Student: The target is a DUF5082 domain-containing protein from Bacillus.

Target sequence: MCKASKYIKEIESKVNELNAIKKKVDEDIEFYRKEVSRTDKEFSEFYHDLEVAVFNACEGWSLSKRGQTILIERRKVKCEYEKLRMIRDTLGKSLLSVDKEAIKTIENAKRRINKTNNNLIKWKSESKKNHLKAI

Starting minibinder sequence: NELSDEEFERAILRILRKFKRLFENKDDSEDDEEELEEIKEEFRELAKQHPDPEAKRFAEVMASWVDAFR

Structure prediction before any mutation:
Amino acid sequence: MCKASKYIKEIESKVNELNAIKKKVDEDIEFYRKEVSRTDKEFSEFYHDLEVAVFNACEGWSLSKRGQTILIERRKVKCEYEKLRMIRDTLGKSLLSVDKEAIKTIENAKRRINKTNNNLIKWKSESKKNHLKAI
Amino acid sequence: NELSDEEFERAILRILRKFKRLFENKDDSEDDEEELEEIKEEFRELAKQHPDPEAKRFAEVMASWVDAFR
């Protein structure tokens, strides 16, 4: 394998690795989006129960701690969701542009290398024929 | 004059309804942030007014919901 082909294959491998990371980030964003929705539902259901409950100060404290626990969980998953979205937005602008153009450039480079190799083989063959004729 | 248990519960639920509206309709405006701080202070003031340590702890945990919500 020539050095040009080796470098093209190495670049292609790195582009594929970046695309795999982007896909995993998208999957994790969807996971945390669902977790935020779950905790929103959990708090809304808890809030409805609290709204209709009759409670004393001790029961109220216990209920308030349950609500606090749900809100802390919600904050955790919302924070993870938002951080991953910031990464995707940053990587998406770079990776989307590079991803499309990098693939096109890699395919164009492969075609040009193959054309050059075929032209070189043809030239060598014609050069050998012409040398033998001159003899 | 100390709040009765019934007055305290009604005050808790009144302030809680303000928090619920923000929870359901939040849009991260500066007006929402000011209202959240007002809710937090209302719970803290309610805690100061009640002599029972358990009621104070209850109101203080409710005030902390604002911090957990953010």
């Amino acid at each position: 394998m020539c050095k040009a082909s080796k470098y093209i294959k190495e670049i292609e491998s790195k582009v594929n690795e970046l695309n795999a990371i982007k896909k995993k980030v998208d999957e994790d964003i969807e996971f945390y989006r669902k977790e935020v929705s779950r905790t929103d539902k959990e708090f809304s259901e808890f809030y409805h129960d609290l709204e209709v409950a009759v409670f004393n100060a001790c029961e109220g404290w216990s209920l308030s701690k349950r609500g606090q626990t749900i809100l802390i969980e919600r904050r955790k998953v919302k924070c993870e969701y938002e951080k991953l979205r910031m990464i995707r937005d940053t990587l998406g602008k770079s990776l989307l542009s590079v991803d499309k153009e990098a693939i096109k450039t890699i395919e164009n480079a492969k075609r040009r290398i193959n054309k050059t190799n075929n032209n070189l083989i043809k030239w060598k063959s014609e050069s050998k024929k012409n040398h033998l004729k001159a003899i | 004059n100390e709040l009765s248990d019934e007055e305290f519960e009604r005050a808790i639920l009144r302030i809680l309804r303000k928090f619920k509206r923000l929870f359901e309709n939040k849009d991260d405006s500066e007006d929402d942030e000011e209202e959240l701080e007002e809710i937090k202070e209302e719970f803290r003031e309610l805690a100061k007014q009640h002599p029972d340590p358990e009621a104070k702890r209850f109101a203080e945990v409710m005030a902390s919901w604002v911090d957990a919500f953010r």

Tutor: All the structures and outcomes we discuss are computed predictions, not measurements.

Student: The first round is Arg57Phe/Arg70Gln. The binder's Arg57, in helix 3, rests on target Trp61, and its loop residue Arg70 grazes target Arg75. Is this bad news for predicted binding?

Tutor: Yes, it's bad news, so the starting design remains our reference, the best so far. The variant has no reliable pose, which leaves the loss unexplained.

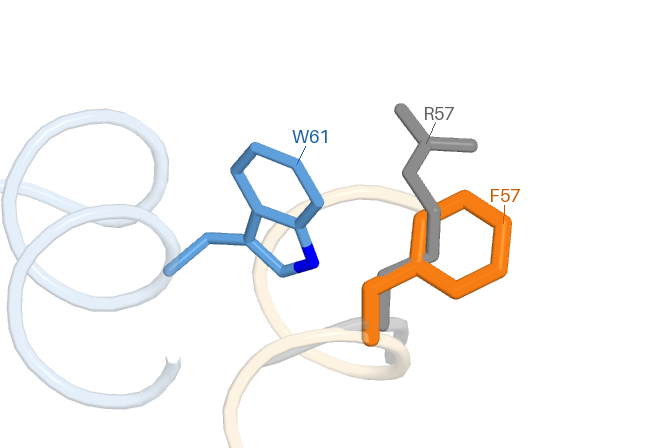
Arg57Phe beside target Trp61, with the old side chain gray, the new one orange and the target blue. The close-ups each come from a single predicted structure, whose polar contacts are dashed; a bond that most other predictions lack is treated as absent in the text.

Student: In helix 1, binder Phe19 lies against target Phe43 and Leu71. Tell me whether Phe19Ile/Arg57Trp, which also changes the partner of target Trp61, gains or loses affinity.

Tutor: It loses a great deal of predicted affinity, and its placement is uncertain. Isoleucine may fill that hydrophobic patch less well than a ring, but the two replacements cannot be separated.

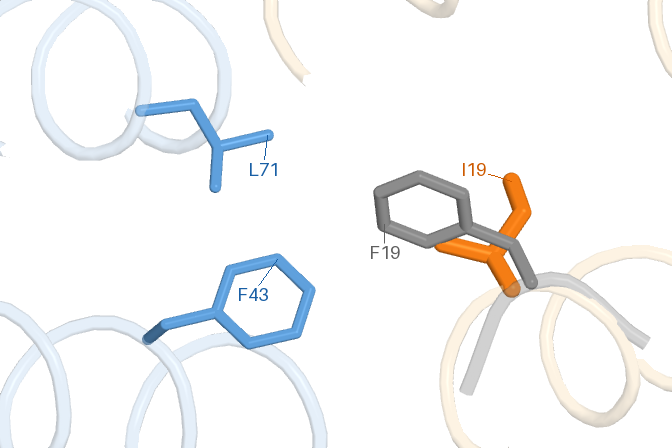
Phe19Ile with target Phe43 and Leu71.

Student: Binder Leu13, in helix 1, only brushes target Phe55. Is the binder worse than the reference after Leu13Ser/Arg57Ile, again replacing the arginine on target Trp61?

Tutor: Yes, it is predicted to bind far worse, with no dependable contacts to inspect. Both new residues favor helices less than the old ones, which might contribute.

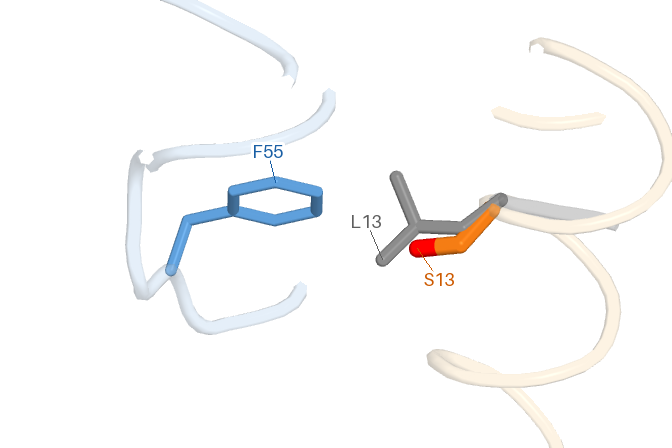
Leu13Ser near target Phe55, overlaid on the earlier design's pose.

Student: Binder Glu54, in helix 3, skims target Ala57 and Cys58. If Glu54Met/Arg57Trp were made, altering that spot and the contact with target Trp61, would binding suffer?

Tutor: Yes, modelled binding would suffer badly. Two charged side chains become hydrophobic, but without a trustworthy pose the cause stays open.

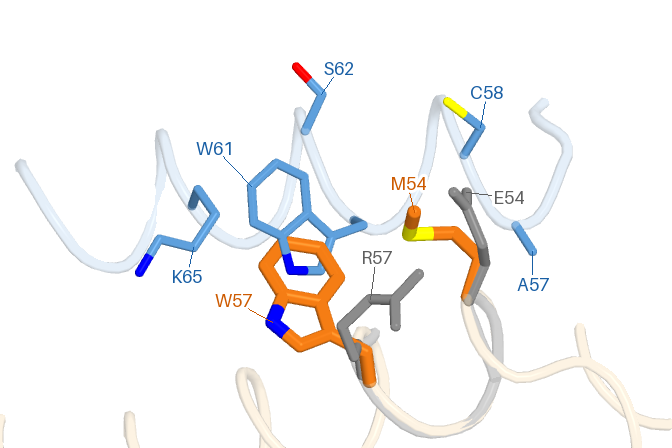
Glu54Met/Arg57Trp overlaid on the earlier design's pose, with target Ala57, Cys58 and Trp61.

Student: Glu54His/Met62Gln changes that same glutamate and a helix 3 methionine that leans on target Ser64. Is that bad news?

Tutor: Yes, very bad news for predicted binding, and no clear arrangement emerges. Polar glutamine may be a poor substitute for methionine's packing, though the histidine could equally be responsible.

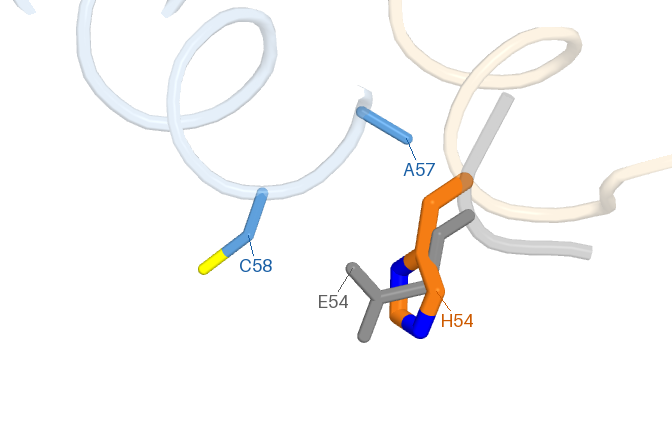
Glu54His with target Ala57 and Cys58.

Student: Binder Glu9, in helix 1, sits against target Phe55, while the loop's Lys26 lies near the like charge of target Arg74. Does Glu9Asp/Lys26Arg gain or lose affinity?

Tutor: It loses predicted affinity and cannot be placed with confidence. Both charges are preserved, so perhaps shape matters: aspartate has less reach, and arginine brings a larger positive group to a positive neighbor.

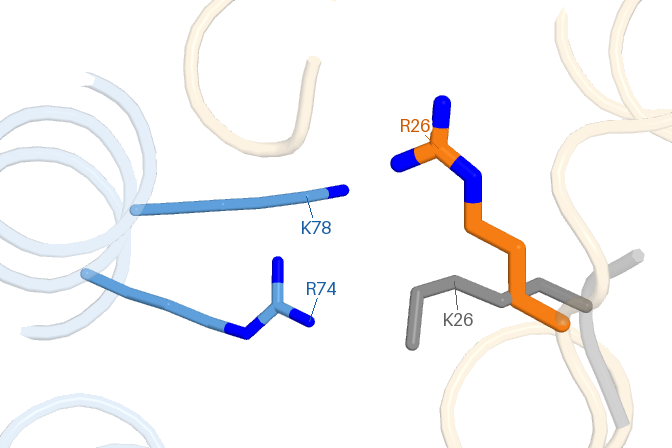
Lys26Arg with target Arg74 and Lys78.

Student: Binder Phe69, in helix 3, just reaches target Arg74, much as binder Glu54 just reaches target Ala57 and Cys58. Is Glu54Tyr/Phe69Gln a worse binder than the reference?

Tutor: Yes, it is expected to bind far worse. Such light original contacts don't explain a loss this large, and the new ones are uncertain.

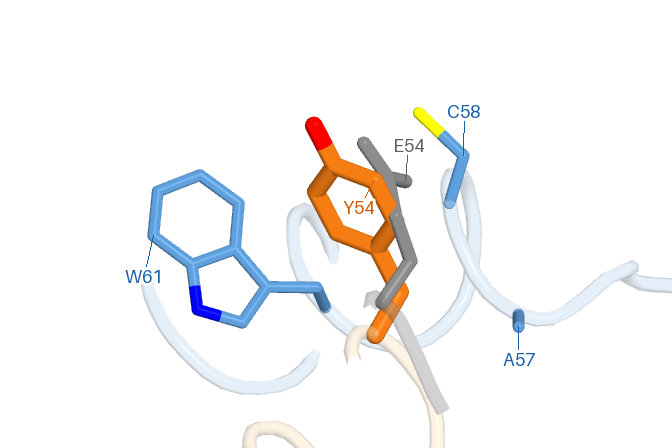
Glu54Tyr with target Ala57, Cys58 and Trp61.

Student: Binder Asp67, in helix 3, hydrogen-bonds through its backbone to target Arg75. Would binding suffer with Glu54Ala/Asp67Asn, which also trims the glutamate beside target Ala57 and Cys58?

Tutor: Yes, computed binding would suffer severely, leaving no credible pose. Asparagine could offer the same backbone bond, so that contact is no explanation. Removing two negative charges might matter.

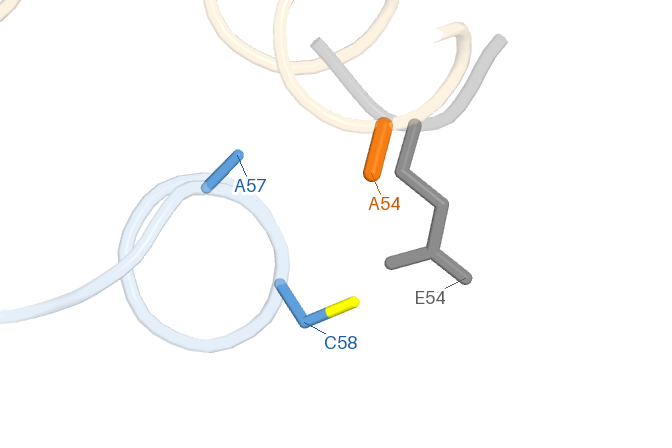
Glu54Ala with target Ala57 and Cys58.

Student: Leu13Lys replaces only the leucine that brushes target Phe55. Is it bad news for binding?

Tutor: No, it's good news in the prediction, and this becomes the reference. Lys13 hydrogen-bonds to the backbone of target Glu51 and Ala53 and nestles against Glu51 and Phe55. Binder Phe69 also settles onto target Arg74. Lysine probably suits this loop because its carbon chain can pack while its amino group reaches backbone carbonyls.

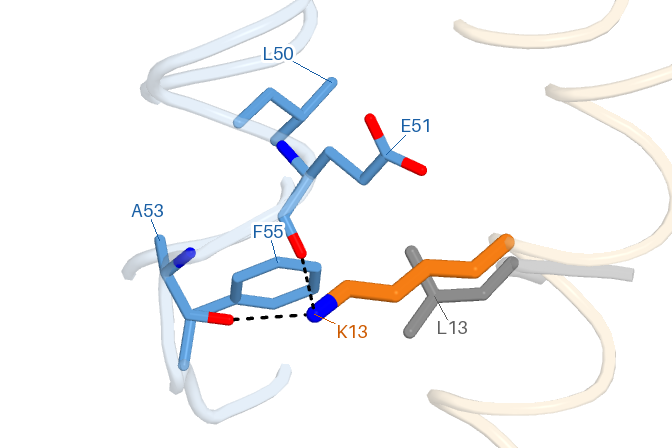
Leu13Lys with target Leu50, Glu51, Ala53 and Phe55.

Student: Binder Val61, in helix 3, contacts target Ser64 and Lys65. Tell me whether Val61Tyr gains or loses affinity.

Tutor: It loses predicted affinity. Tyrosine adds packing against target Trp61 and Gln68 and a hydrogen bond to the latter, and binder Glu54 engages target Ala57 and Cys58. However, binder Leu16, Ala68 and Phe69 lose their hold on target Tyr47, Leu71 and Arg74, respectively. The large ring may shift the binder, buying local contacts at the expense of distant ones.

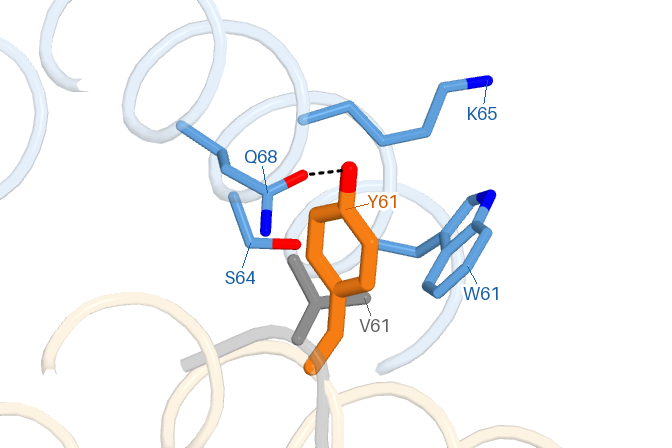
Val61Tyr with target Trp61, Ser64, Lys65 and Gln68.

Student: Ala55Gly/Val61Trp changes that valine on target Ser64 and Lys65, plus a helix 3 alanine that scarcely meets target Ala57. Is the result worse than the reference?

Tutor: Yes, it is predicted to bind far worse, with no settled pose. Crowding at binder position 61 would fit the tyrosine result, although glycine may also loosen the helix.

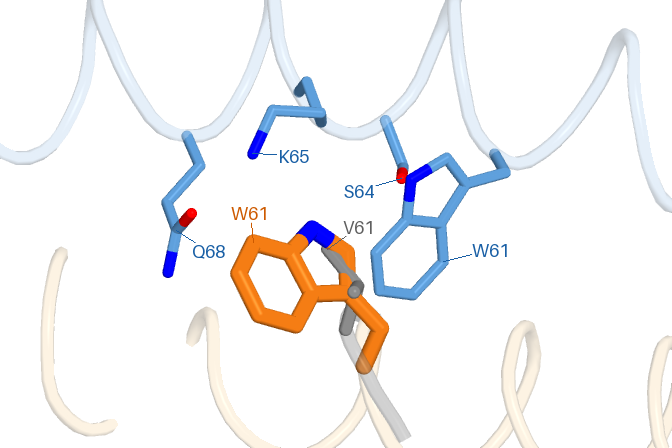
Val61Trp with target Trp61, Ser64, Lys65 and Gln68.

Student: Binder Phe23, in helix 1, sits among target Asp40, Phe43, Leu71 and Arg74. If Phe23Leu were made, would binding suffer?

Tutor: Yes, modelled binding would suffer greatly, and here a single replacement is responsible. The new contacts are unclear, but leucine is hydrophobic too, so the site probably needs the ring's size and flat face.

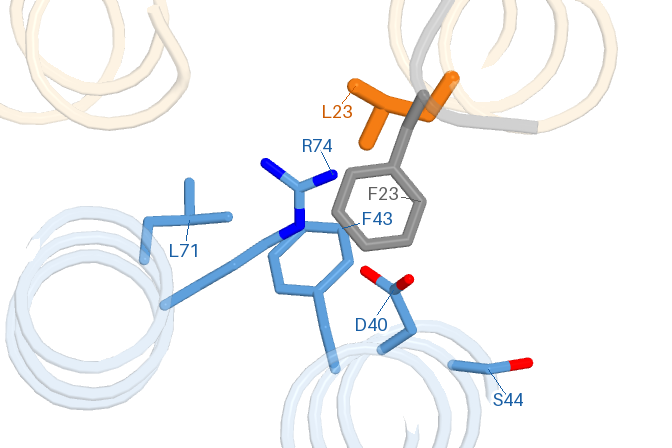
Phe23Leu with target Asp40, Phe43, Leu71 and Arg74.

Student: Phe19Trp/Arg57Leu changes the ring on target Phe43 and Leu71 and the arginine on target Trp61. Is this bad news?

Tutor: Yes, predicted binding falls sharply, and the placement is unreliable. Both smaller and larger residues at binder position 19 accompany losses, suggesting a close fit, though each comes with a second replacement.

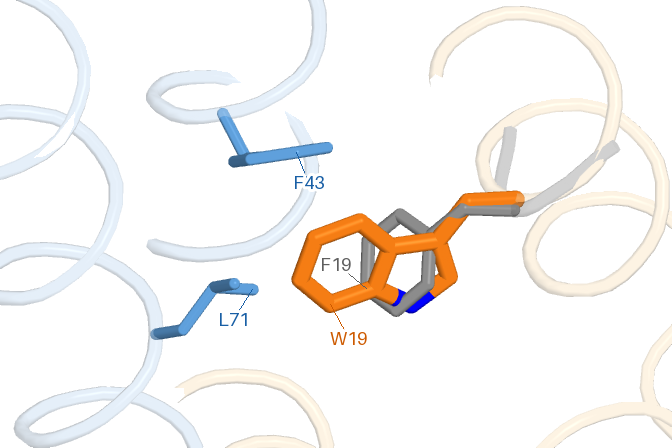
Phe19Trp with target Phe43 and Leu71, overlaid on the earlier design's pose.

Student: Binder Phe58, in helix 3, covers target Phe55, Gly60, Trp61 and Ser64, and binder Glu9 also meets that Phe55. Does Glu9Lys/Phe58Met gain or lose affinity?

Tutor: It gains predicted affinity, and both replacements join Lys13 in the reference. Lys9 keeps the packing on target Phe55 and adds a hydrogen bond to its backbone. Met58 retains the ring's partners except Ser64. Binder Glu54 gains contact with target Ala57, while binder Leu16 loses target Tyr47. Another donor for the target's loop may help, as may methionine's flexibility, but neither is tested alone.

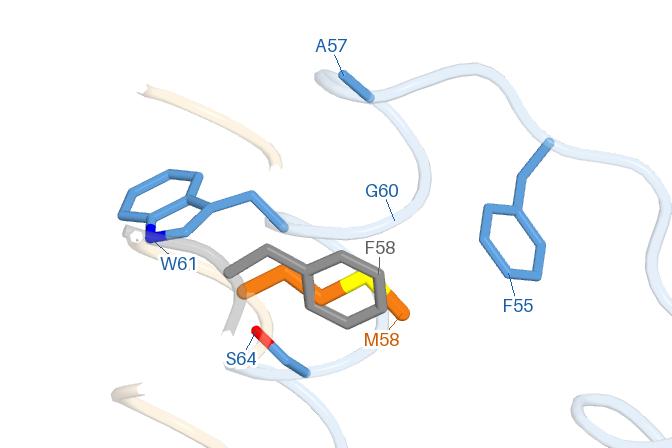
Phe58Met with target Phe55, Gly60, Trp61 and Ser64.

Student: Binder Trp65, in helix 3, touches target Phe43, Phe46, Ser64, Gly67, Gln68 and Leu71, and hydrogen-bonds to that serine's backbone. Is the binder worse after Trp65Met?

Tutor: No, it is predicted to bind about the same, and the reference keeps tryptophan. Methionine holds every partner but the serine. Binder Ser64 loses its hydrogen bond to target Gln68, and binder Phe69 leaves target Arg74. New packing may compensate: binder Lys13 meets target Leu50 and Glu51, and binder Leu16 meets target Phe46.

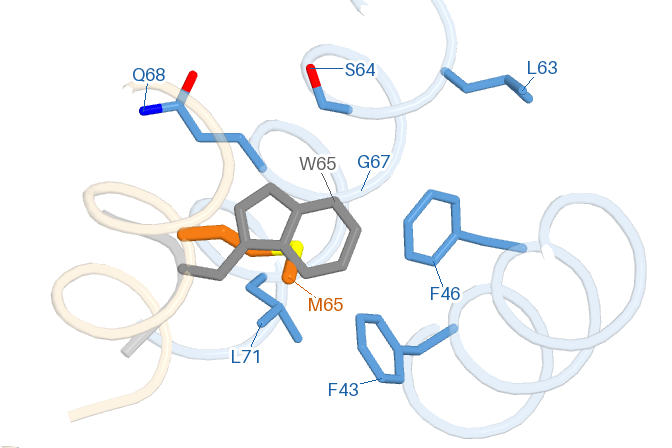
Trp65Met with target Phe43, Phe46, Ser64, Gly67, Gln68 and Leu71.

Student: If Arg57Met alone replaced the arginine lying on target Trp61, would binding suffer?

Tutor: No, computed binding would hold steady, so the reference stays. Methionine rests on the same ring, suggesting that the charge is dispensable. The earlier paired losses therefore cannot simply be blamed on removing arginine.

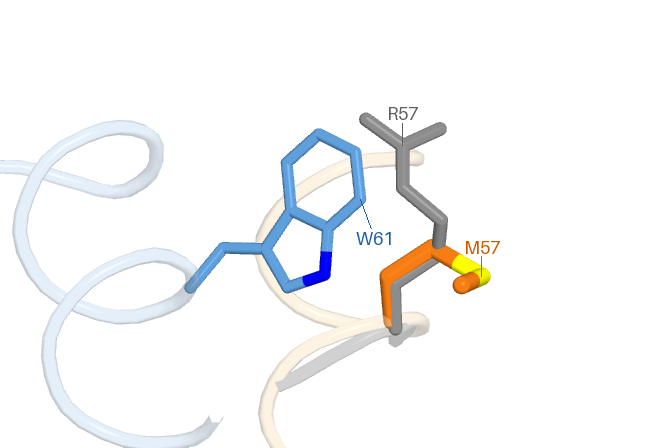
Arg57Met with target Trp61.

Student: In helix 1, binder Leu16 presses on target Leu50, while binder Asn25 has no consistent target partner. Is Leu16Ala/Asn25Ala bad news?

Tutor: No, it's good news for predicted binding, and both alanines enter the reference. Ala16 only grazes target Tyr47 and Leu50, while binder Lys20 gains packing against target Phe43. Alanine may stabilize the helix or let it settle closer, but neither replacement can claim the credit alone.

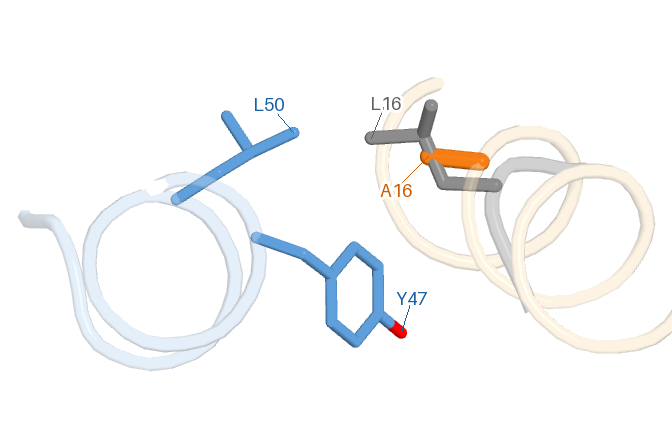
Leu16Ala with target Tyr47 and Leu50.

Student: Binder Lys20, in helix 1, now lies along target Phe43, Ser44 and Tyr47, and binder Val61 along target Ser64, Lys65 and Gln68. Tell me whether Lys20Tyr/Val61Gly gains or loses affinity.

Tutor: Neither; predicted affinity is about unchanged, and the reference stands. Tyr20 keeps those partners and hydrogen-bonds to target Ser44. Gly61 hardly reaches target Ser64, and binder Met58 loses target Trp61. A gain on one helix may offset a loss on the other.

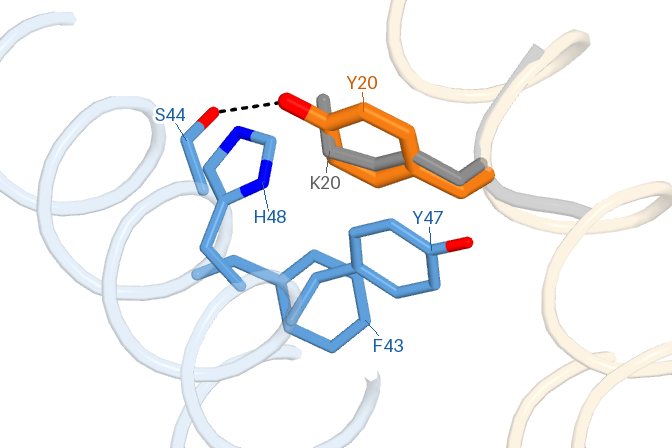
Lys20Tyr with target Phe43, Ser44, Tyr47 and His48.

Student: Binder Lys9 lies against target Phe55 and bonds to its backbone, while binder Arg57 still meets target Trp61. Is Lys9Ile/Arg57Gly worse than the reference?

Tutor: No, it is expected to bind about the same, and it is not carried forward. Ile9 keeps the packing without the bond, Gly57 makes little contact, and binder Met58 loses target Phe55. Binder Lys13 now leans on target Phe55 and binder Glu54 on target Cys58, perhaps making up the difference.

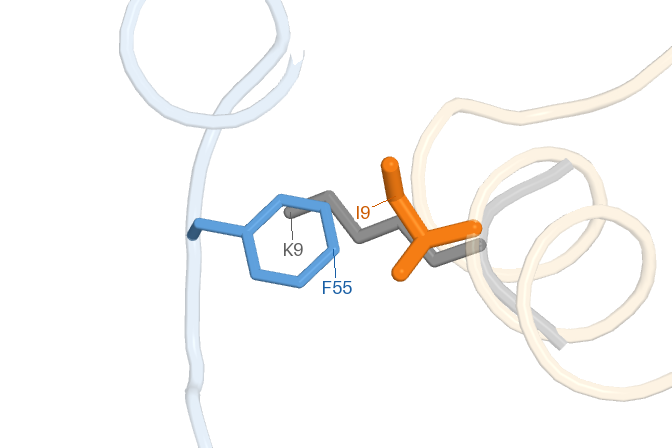
Lys9Ile with target Phe55.

Student: Which design is best overall?

Tutor: The one carrying Glu9Lys/Leu13Lys/Leu16Ala/Asn25Ala/Phe58Met. It is predicted to bind far better than the start, with a confidently modelled interface.

Final sequence: NELSDEEFKRAIKRIARKFKRLFEAKDDSEDDEEELEEIKEEFRELAKQHPDPEAKRMAEVMASWVDAFR

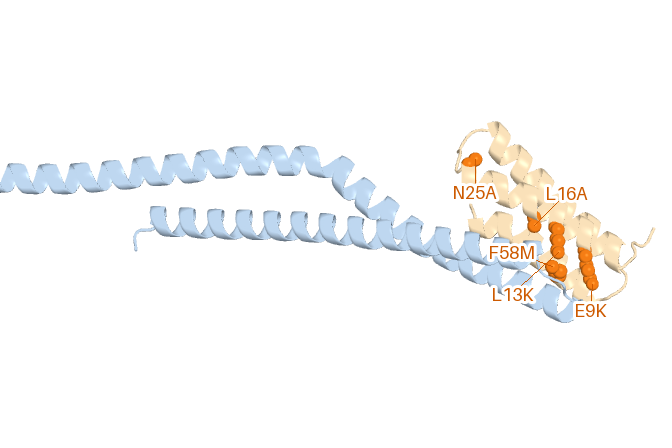
The final complex, with the target pale blue, the binder pale orange and side chains that differ from the start as orange spheres.

Student: What does this target want from a binder?

Tutor: The predictions favor long hydrogen-bond donors facing the target backbone from Glu51 to Phe55. Binder Lys13 is the clearest case, while Lys9 appears more replaceable. They also favor hydrophobic cover over target Phe43 and Leu71: phenylalanine at binder position 23, probably also at 19, and tryptophan or methionine at 65. On the binder, Met58 and the alanines at 16 and 25 are favored too, though only as parts of pairs, and position 57 needs no charge.

The predictions argue against shrinking binder Phe23 to leucine or putting a bulky aromatic at position 61. Replacing binder Glu54 also calls for caution: every such variant is predicted to bind far worse, although each carries a second replacement.